User: The target is the signal transduction histidine kinase dimerisation/phosphoacceptor domain-containing protein from Chloroflexota.

Target sequence: MTDKLMRCATHILDSASNLLHNADDAILTPPQLKSICALHDVAERLMQECEQLQADPLPDAILRVEHRLRNTLTSLRGYSKFLASERMGPLSREQHLDLLRIEDGITDFIIALDKEMVKAAPGATAVA

Starting minibinder: DSFADFLEDLYRDYKGRSLRALRRALRKEVRRFFRNLMGDEDDDDSESDSDSDSDSESEEESELLAAAVEAFWDAFLENYRYILRR

This is the structural model for those sequences.
């Protein structure tokens, strides 16, 4: 259901916003801050994509945007993994918690997306 | 940014390309994007023979670039495999 996708996207965006808002509490390197800003921007893109999907009344709308949604999630996951690796510098415990929430949200989003894909089309190799 | 657009091209073409080709393309794009993250103002031209001391990429920057490539490649593989497992 696109309602679940919207909830997951909202959770991801909320967590990314908290991460960005709390970025001043730690000693951050410029690449860390830039990556957090980029992560937030991609989370906003995911939300925008979900809003477009929710506004589309056609039952096959999800088929047309699936690859875009997955690409946005890949970008989110990339920034999250890079930040969490601490290769750009250490993160606070609260920032790590925000990243874990983002990762959980990404996982939940993918599960919900896969369920929607089964409903809209069987997929290439998947069975309902 | 344009990274999601780049991924869309890779994603659309993945059945016509080997994973090695996809990794090379992603690595190249991550390298460009990584230089932007580091605040590098100078886009060097193509590999002209700038034998001046513009080889400023330190071992630390090289390691950081490798970490960025690893993170984004892992993210791509997770998403790519997840789609294929369907």
């Amino acid at each position: 259901m696109t309602d679940k996708l919207m909830r997951c996207a909202t959770h991801i965006l909320d967590s990314a916003s908290n991460l960005l808002h709390n970025a001043d509490d730690a000693i951050l390197t410029p690449p860390q801050l830039k990556s957090i800003c980029a992560l937030h921007d991609v989370a906003e893109r995911l939300m925008q994509e979900c809003e477009q999907l929710q506004a589309d009344p056609l039952p096959d709308a999800i088929l047309r945007v699936e690859h875009r949604l997955r690409n946005t999630l890949t970008s989110l996951r990339g920034y999250s993994k890079f930040l969490a690796s601490e290769r750009m510098g250490p993160l606070s415990r609260e920032q790590h918690l925000d990243l874990l929430r983002i990762e959980d949200g990404i996982t939940d989003f993918i599960i919900a997306l896969d369920k929607e894909m089964v409903k809209a089309a069987p997929g290439a190799t998947a069975v309902a | 940014d344009s990274f999601a657009d780049f991924l869309e091209d890779l994603y659309r073409d993945y059945k016509g390309r080997s994973l090695r080709a996809l990794r090379r393309a992603l690595r190249k794009e991550v390298r460009r994007f990584f230089r932007n993250l580091m605040g590098d103002e100078d886009d060097d031209d193509s590999e002209s023979d700038s034998d001046s001391d513009s080889d400023s990429e330190s071992e630390e920057e090289s390691e950081l670039l490798a970490a960025a490539v690893e993170a984004f490649w892992d993210a791509f593989l997770e998403n790519y495999r997840y789609i294929l497992r369907r």

Advisor: All structures and binding outcomes here are computed, and none is measured.

User: With F72L, E78K and R86S, is the binder predicted to hold onto the target as well as before?

Advisor: No, far less well, and the model cannot place it reliably. In the starting design, F72 on helix 4 lies against target G78 and Y79, E78 forms a salt bridge with target R77, and R86 hardly reaches the target. A smaller side chain at 72 and a reversed charge at 78 are both plausible causes. The starting design remains the incumbent, the best so far.

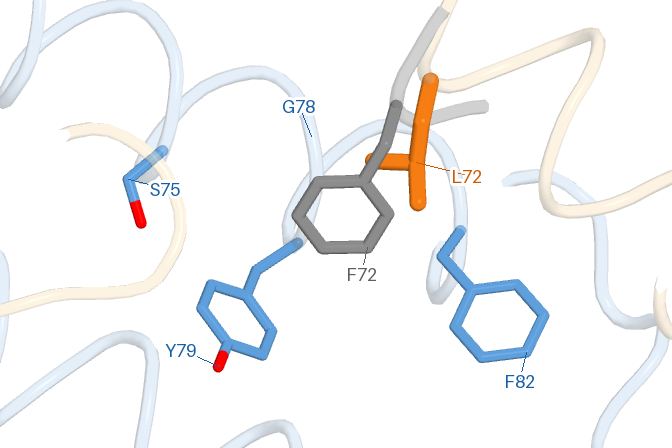
F72L laid onto the earlier pose beside target S75, G78, Y79 and F82, with the old side chain gray, the new one orange and target residues blue. Throughout, dashed lines are the polar contacts of just the one model drawn; the description keeps to bonds found in a majority of the models.

User: Does L7H retain, exceed or fall short of the incumbent's predicted binding?

Advisor: It retains it. L7, on helix 1, rests against target N71, T74 and S75. Histidine keeps the first two and hydrogen-bonds to N71, so this polar patch seems to accept either side chain. The incumbent stays.

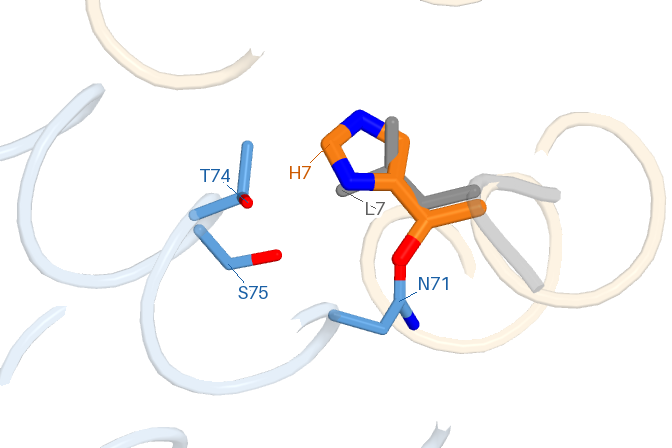
L7H with target N71, T74 and S75.

User: I need a binder at least as good as the incumbent. Does A75G clear that bar?

Advisor: No, it is predicted to fall short, with no dependable pose. The methyl group of A75 sits against target T74 and R77. Glycine removes it and may also loosen helix 4.

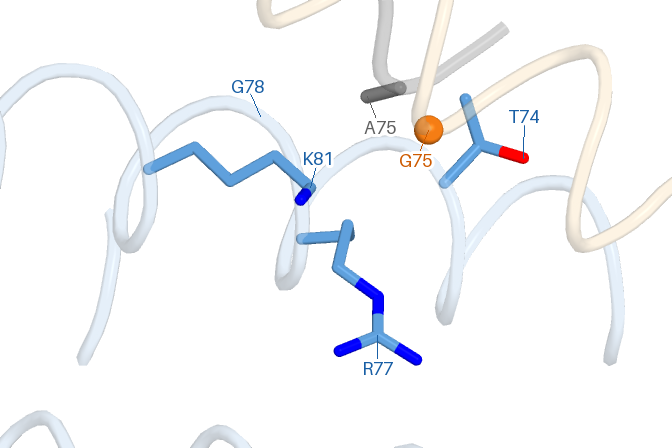
A75G with target T74, R77, G78 and K81.

User: Say we engineer in A68T and E78D. Gain, loss or no real change?

Advisor: A large predicted loss, and the binder's placement becomes uncertain. A68 touches target F82, where branched threonine may fit poorly. Aspartate keeps the charge of E78 but has less reach toward target R77. Either could be responsible.

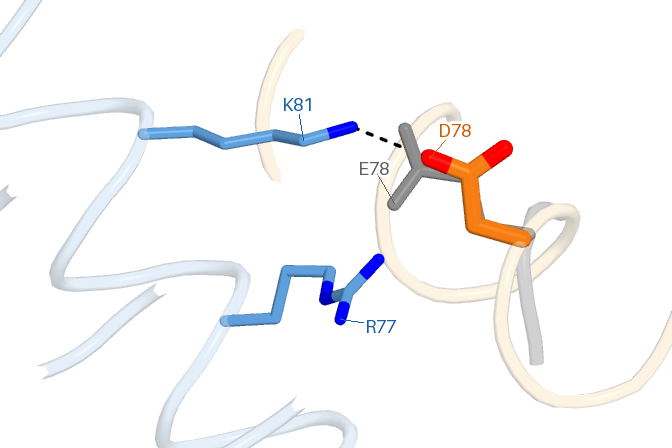
E78D with target R77 and K81.

User: Is predicted binding preserved, improved or reduced following F3W?

Advisor: Reduced. F3, on helix 1, lies against target S75. Tryptophan trades that packing for a hydrogen bond to the same serine, apparently a poor exchange.

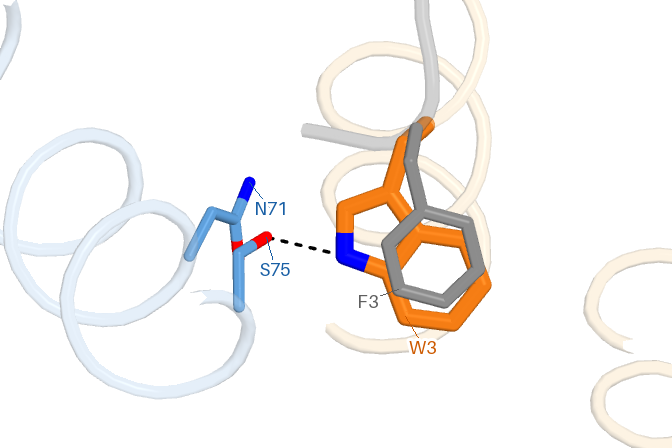
F3W with target N71 and S75.

User: Does the M38W variant hold on as well as the incumbent?

Advisor: Yes, and even better in the prediction. M38, on helix 2, touches target P31. Tryptophan keeps that contact, reaches target F82 and makes a backbone hydrogen bond to target K34. Binder F34 also settles against target Y79 and F82, so the broad ring probably completes a nonpolar cluster. This becomes the incumbent.

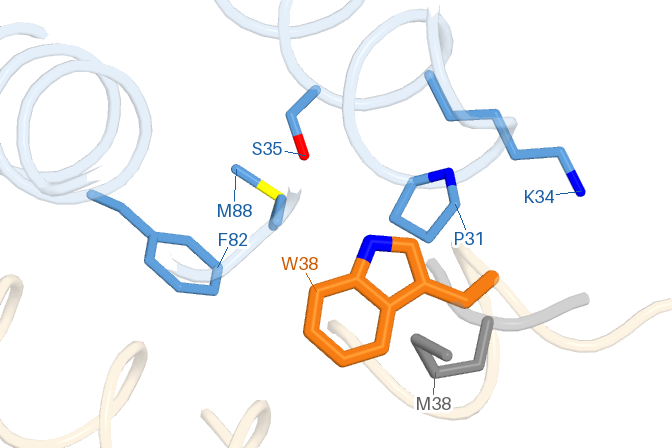
M38W with target P31, K34, S35, F82 and M88.

User: Do Y11L and N79Q together retain, exceed or fall short of that?

Advisor: They exceed it in the model, and both carry forward. Y11 touches target H67, whereas leucine only brushes target N71. On helix 4, N79 hydrogen-bonds to target T74, while the longer glutamine bonds to target R70, including its backbone. Binder Y80 also meets R70. That anchoring may explain the gain, but the trial cannot separate the two changes.

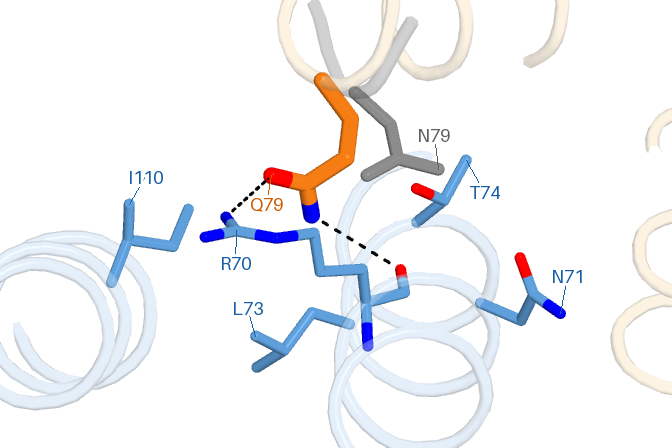
N79Q with target R70, N71, L73, T74 and I110.

User: Does A71S clear the bar the incumbent sets?

Advisor: Yes, it is predicted to match it. Serine sits against target K81 and F82 just as alanine does, which suggests that a small hydroxyl fits here. The incumbent keeps its alanine.

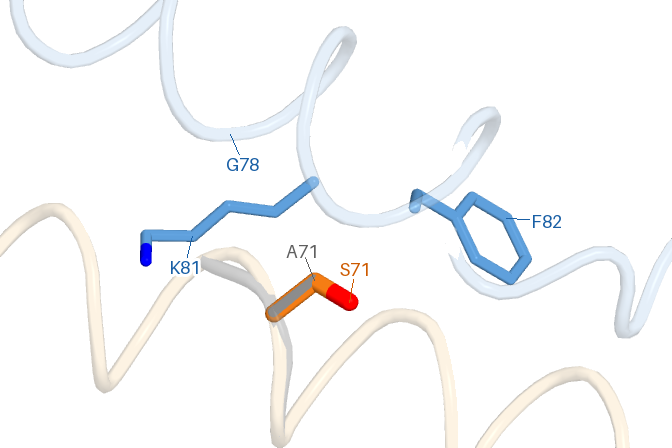
A71S with target G78, K81 and F82.

User: Say we make A75R and Q79S. Gain, loss or no real change?

Advisor: A large predicted loss, with no trustworthy pose. A75 lies against target R77 and K81, where arginine would add bulk and like charge. Serine at 79 is probably too short to keep glutamine's bonds to target R70.

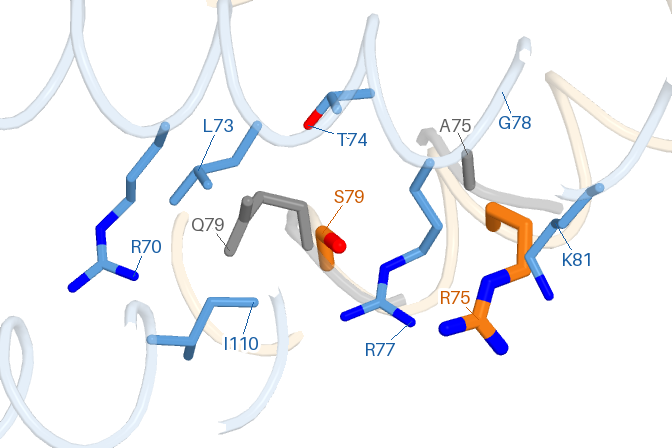
A75R and Q79S laid onto the earlier pose, with target R70, L73, T74, R77, G78, K81 and I110.

User: Is binding preserved, improved or reduced following D1E, F3Y and A75E?

Advisor: Sharply reduced in the model, which settles on no clear arrangement. In the incumbent, D1 contacts target V42, R45 and S75, and F3 rests on S75. Glutamate at 75 would complement target R77 and K81 in charge but may be too large, though the other two changes could also be at fault.

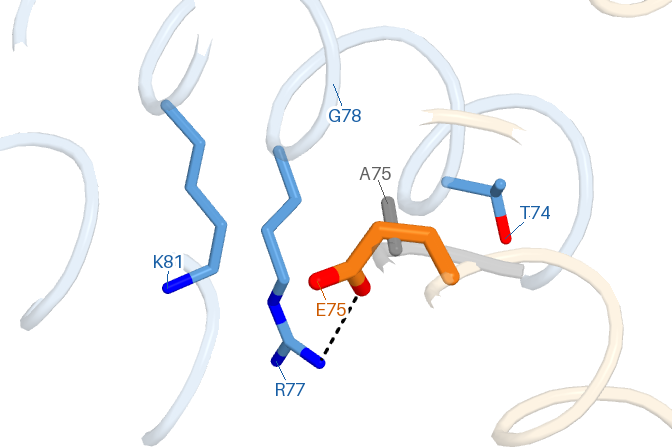
A75E with target T74, R77, G78 and K81.

User: With A71M and A75W, does the binder still hold on as well?

Advisor: No, it is predicted to hold far less well, and its position is unresolved. The two alanines face target R77, K81 and F82 from successive helical turns. Large side chains there probably keep the helices apart.

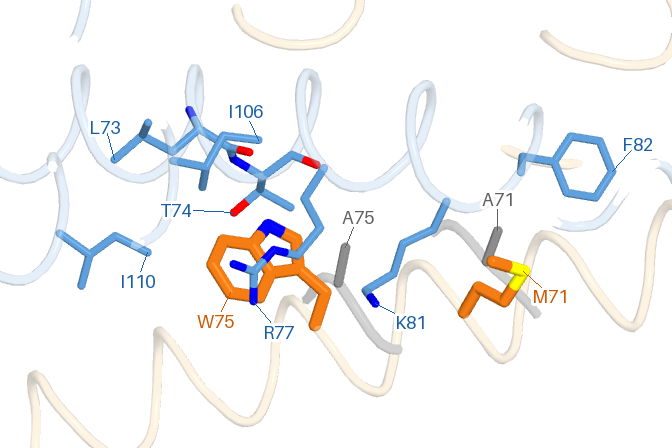
A75W and A71M with target L73, T74, R77, K81, F82, I106 and I110.

User: Does the F33Q, A71S and Y82R variant retain, exceed or fall short of the incumbent?

Advisor: It exceeds it in the prediction and becomes the incumbent. On helix 2, glutamine gives up most of F33's contact with target Y79. S71 keeps alanine's partners, and R82 grazes target R70 where tyrosine has no lasting contact. These contacts do not explain the gain. Since A71S alone is neutral, the other changes or the combination probably matter.

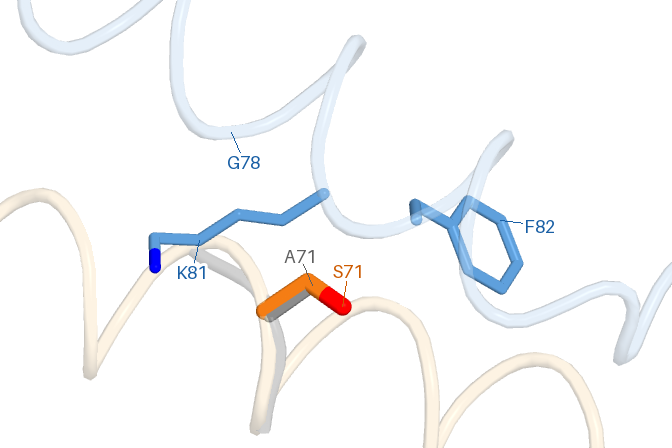
A71S with target G78, K81 and F82.

User: Does L64A meet the new bar?

Advisor: No, its predicted binding falls short. L64, on helix 4, rests against R87 and M88 in a target loop. Alanine only skims target F82 and R87, and binder W38 loses its backbone bond to target K34. Leucine's bulk seems to support this end of the interface.

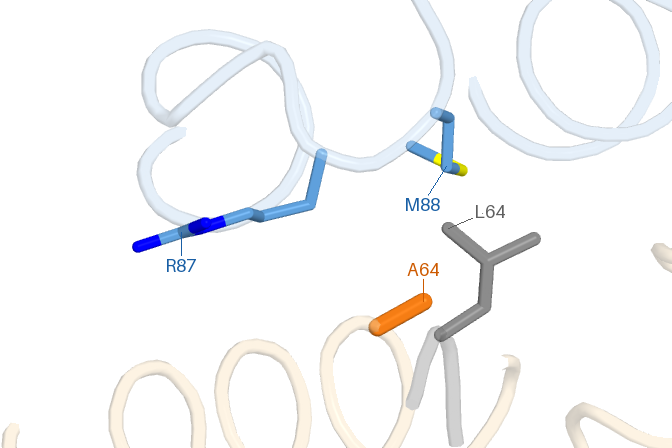
L64A with target R87 and M88.

User: Say we introduce L37I, S71T and F76M. Gain, loss or no real change?

Advisor: A large predicted loss. On helix 2, L37 touches target K34 and A38, but isoleucine keeps only K34. T71 adds a contact with target G78, and M76 sits closer to target T74. However, binder F34 leaves target Y79 and F82, and the W38 backbone bond disappears. Helix 2 may be unseated, though no single change can be blamed.

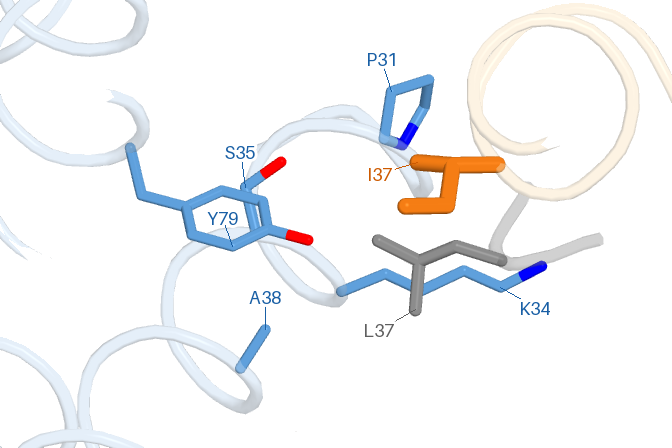
L37I with target P31, K34, S35, A38 and Y79.

User: Is binding preserved, improved or reduced following L37D and A67F?

Advisor: Greatly reduced, as modelled. D37 forms a salt bridge with target K34 and touches P31, but gives up target A38. On helix 4, F67 adds target S85 to alanine's partners, F82 and R87. Meanwhile, binder F3 and A4 lose their contacts and W38 its backbone bond, so the local additions may come at the expense of the overall fit.

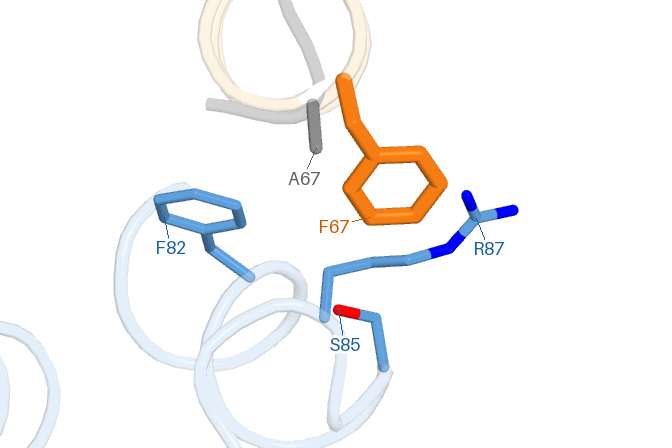
A67F with target F82, S85 and R87.

User: With D9E and L64A, does the binder hold on as well as the incumbent?

Advisor: No, the model has it holding less well. Neither acid at position 9 engages the target consistently, while A64 again loses the grip on target R87 and M88. The result resembles L64A alone, so D9E probably contributes little.

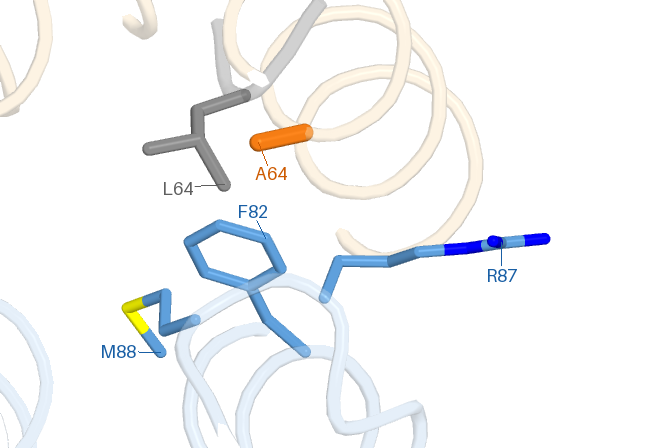
L64A with target F82, R87 and M88.

User: Does I83L retain, exceed or fall short of the incumbent's predicted binding?

Advisor: It falls short. I83, near the end of helix 4, has no stable target contact, whereas leucine meets target E66, H67 and R70. The added contacts do not account for the decline, although a nonpolar side chain may gain little from such polar partners.

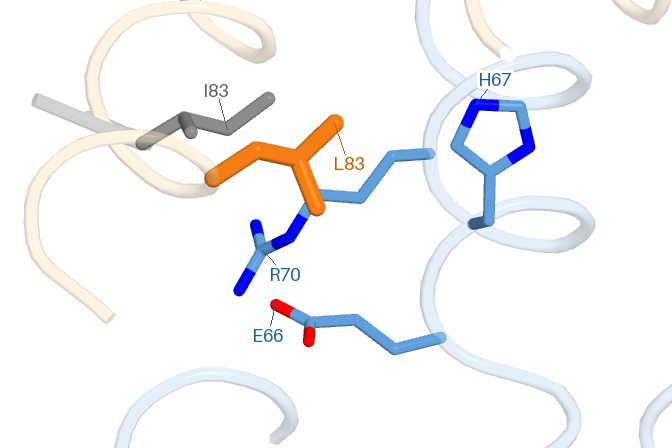
I83L with target E66, H67 and R70.

User: Is A67E at least as good as the incumbent?

Advisor: Yes, it matches it in the prediction. Glutamate keeps the contacts with target F82 and R87, adds S85 and forms a salt bridge with R87. The cost of taking those charges out of water may cancel the benefit. The incumbent keeps A67.

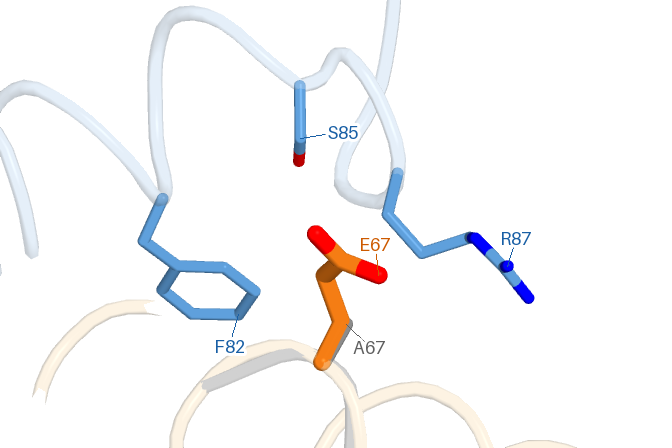
A67E with target F82, S85 and R87.

User: Say we engineer in F34I, L37Y and E78D. Gain, loss or no real change?

Advisor: A large predicted loss. I34 drops phenylalanine's contacts with target Y79 and F82, and Y37 keeps target K34 but loses A38. D78 pairs only with target R77, whereas glutamate also reaches K81. The W38 backbone bond goes too. Both helices seem to lose their grip, and the damage cannot be assigned to one change.

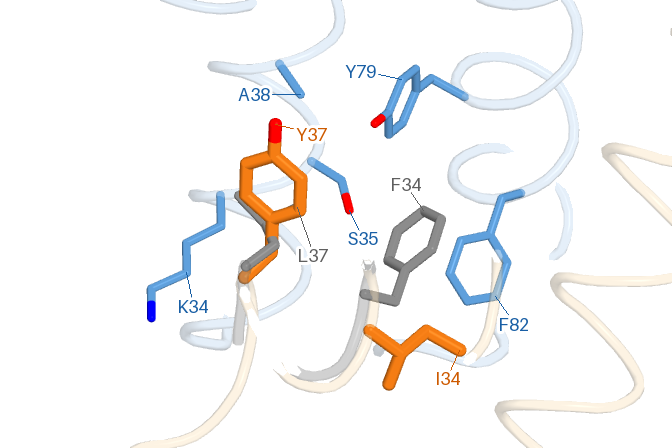
L37Y and F34I with target K34, S35, A38, Y79 and F82.

User: Which design is best overall, and what does this target want from a binder?

Advisor: The best carries Y11L, F33Q, M38W, A71S, N79Q and Y82R. It is predicted to bind far better than the start, with a confidently modelled interface.

Final sequence: DSFADFLEDLLRDYKGRSLRALRRALRKEVRRQFRNLWGDEDDDDSESDSDSDSDSESEEESELLAAAVESFWDAFLEQYRRILRR

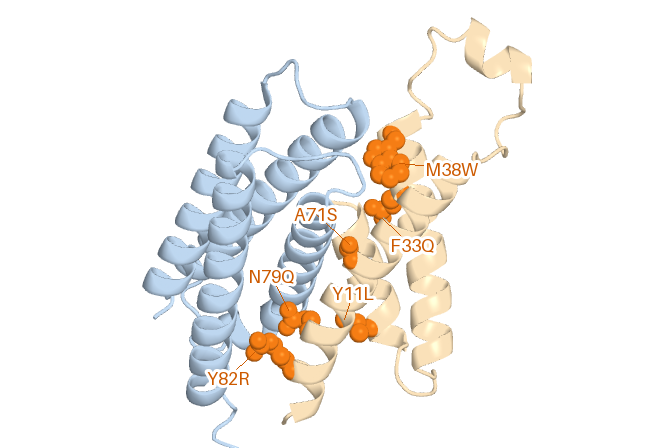
The final complex, with the target pale blue, the binder pale orange and side chains that differ from the start as orange spheres.

The predictions favor large nonpolar side chains around target P31, Y79, F82 and M88, supplied by binder F34, W38, L64 and F72, with L37 against target K34 and A38. Single changes support tryptophan at 38 and leucine at 64, while the case for the others rests on contacts and combined changes.

Where helix 4 passes target R77, K81 and F82, they favor small residues: alanine at binder positions 68 and 75, and alanine or serine at 71. Longer polar side chains suit the target's positive charges, with binder E78 reaching R77 and K81, and Q79 bonding to R70. On helix 1, phenylalanine is preferred to tryptophan at 3, and position 7 accepts leucine or histidine.

The predictions argue against glycine at 75, bulk at 71 and 75, trimming 64, and combinations that disturb 34, 37 or 78. An extra contact or salt bridge is not enough to expect stronger binding, as positions 67 and 83 show.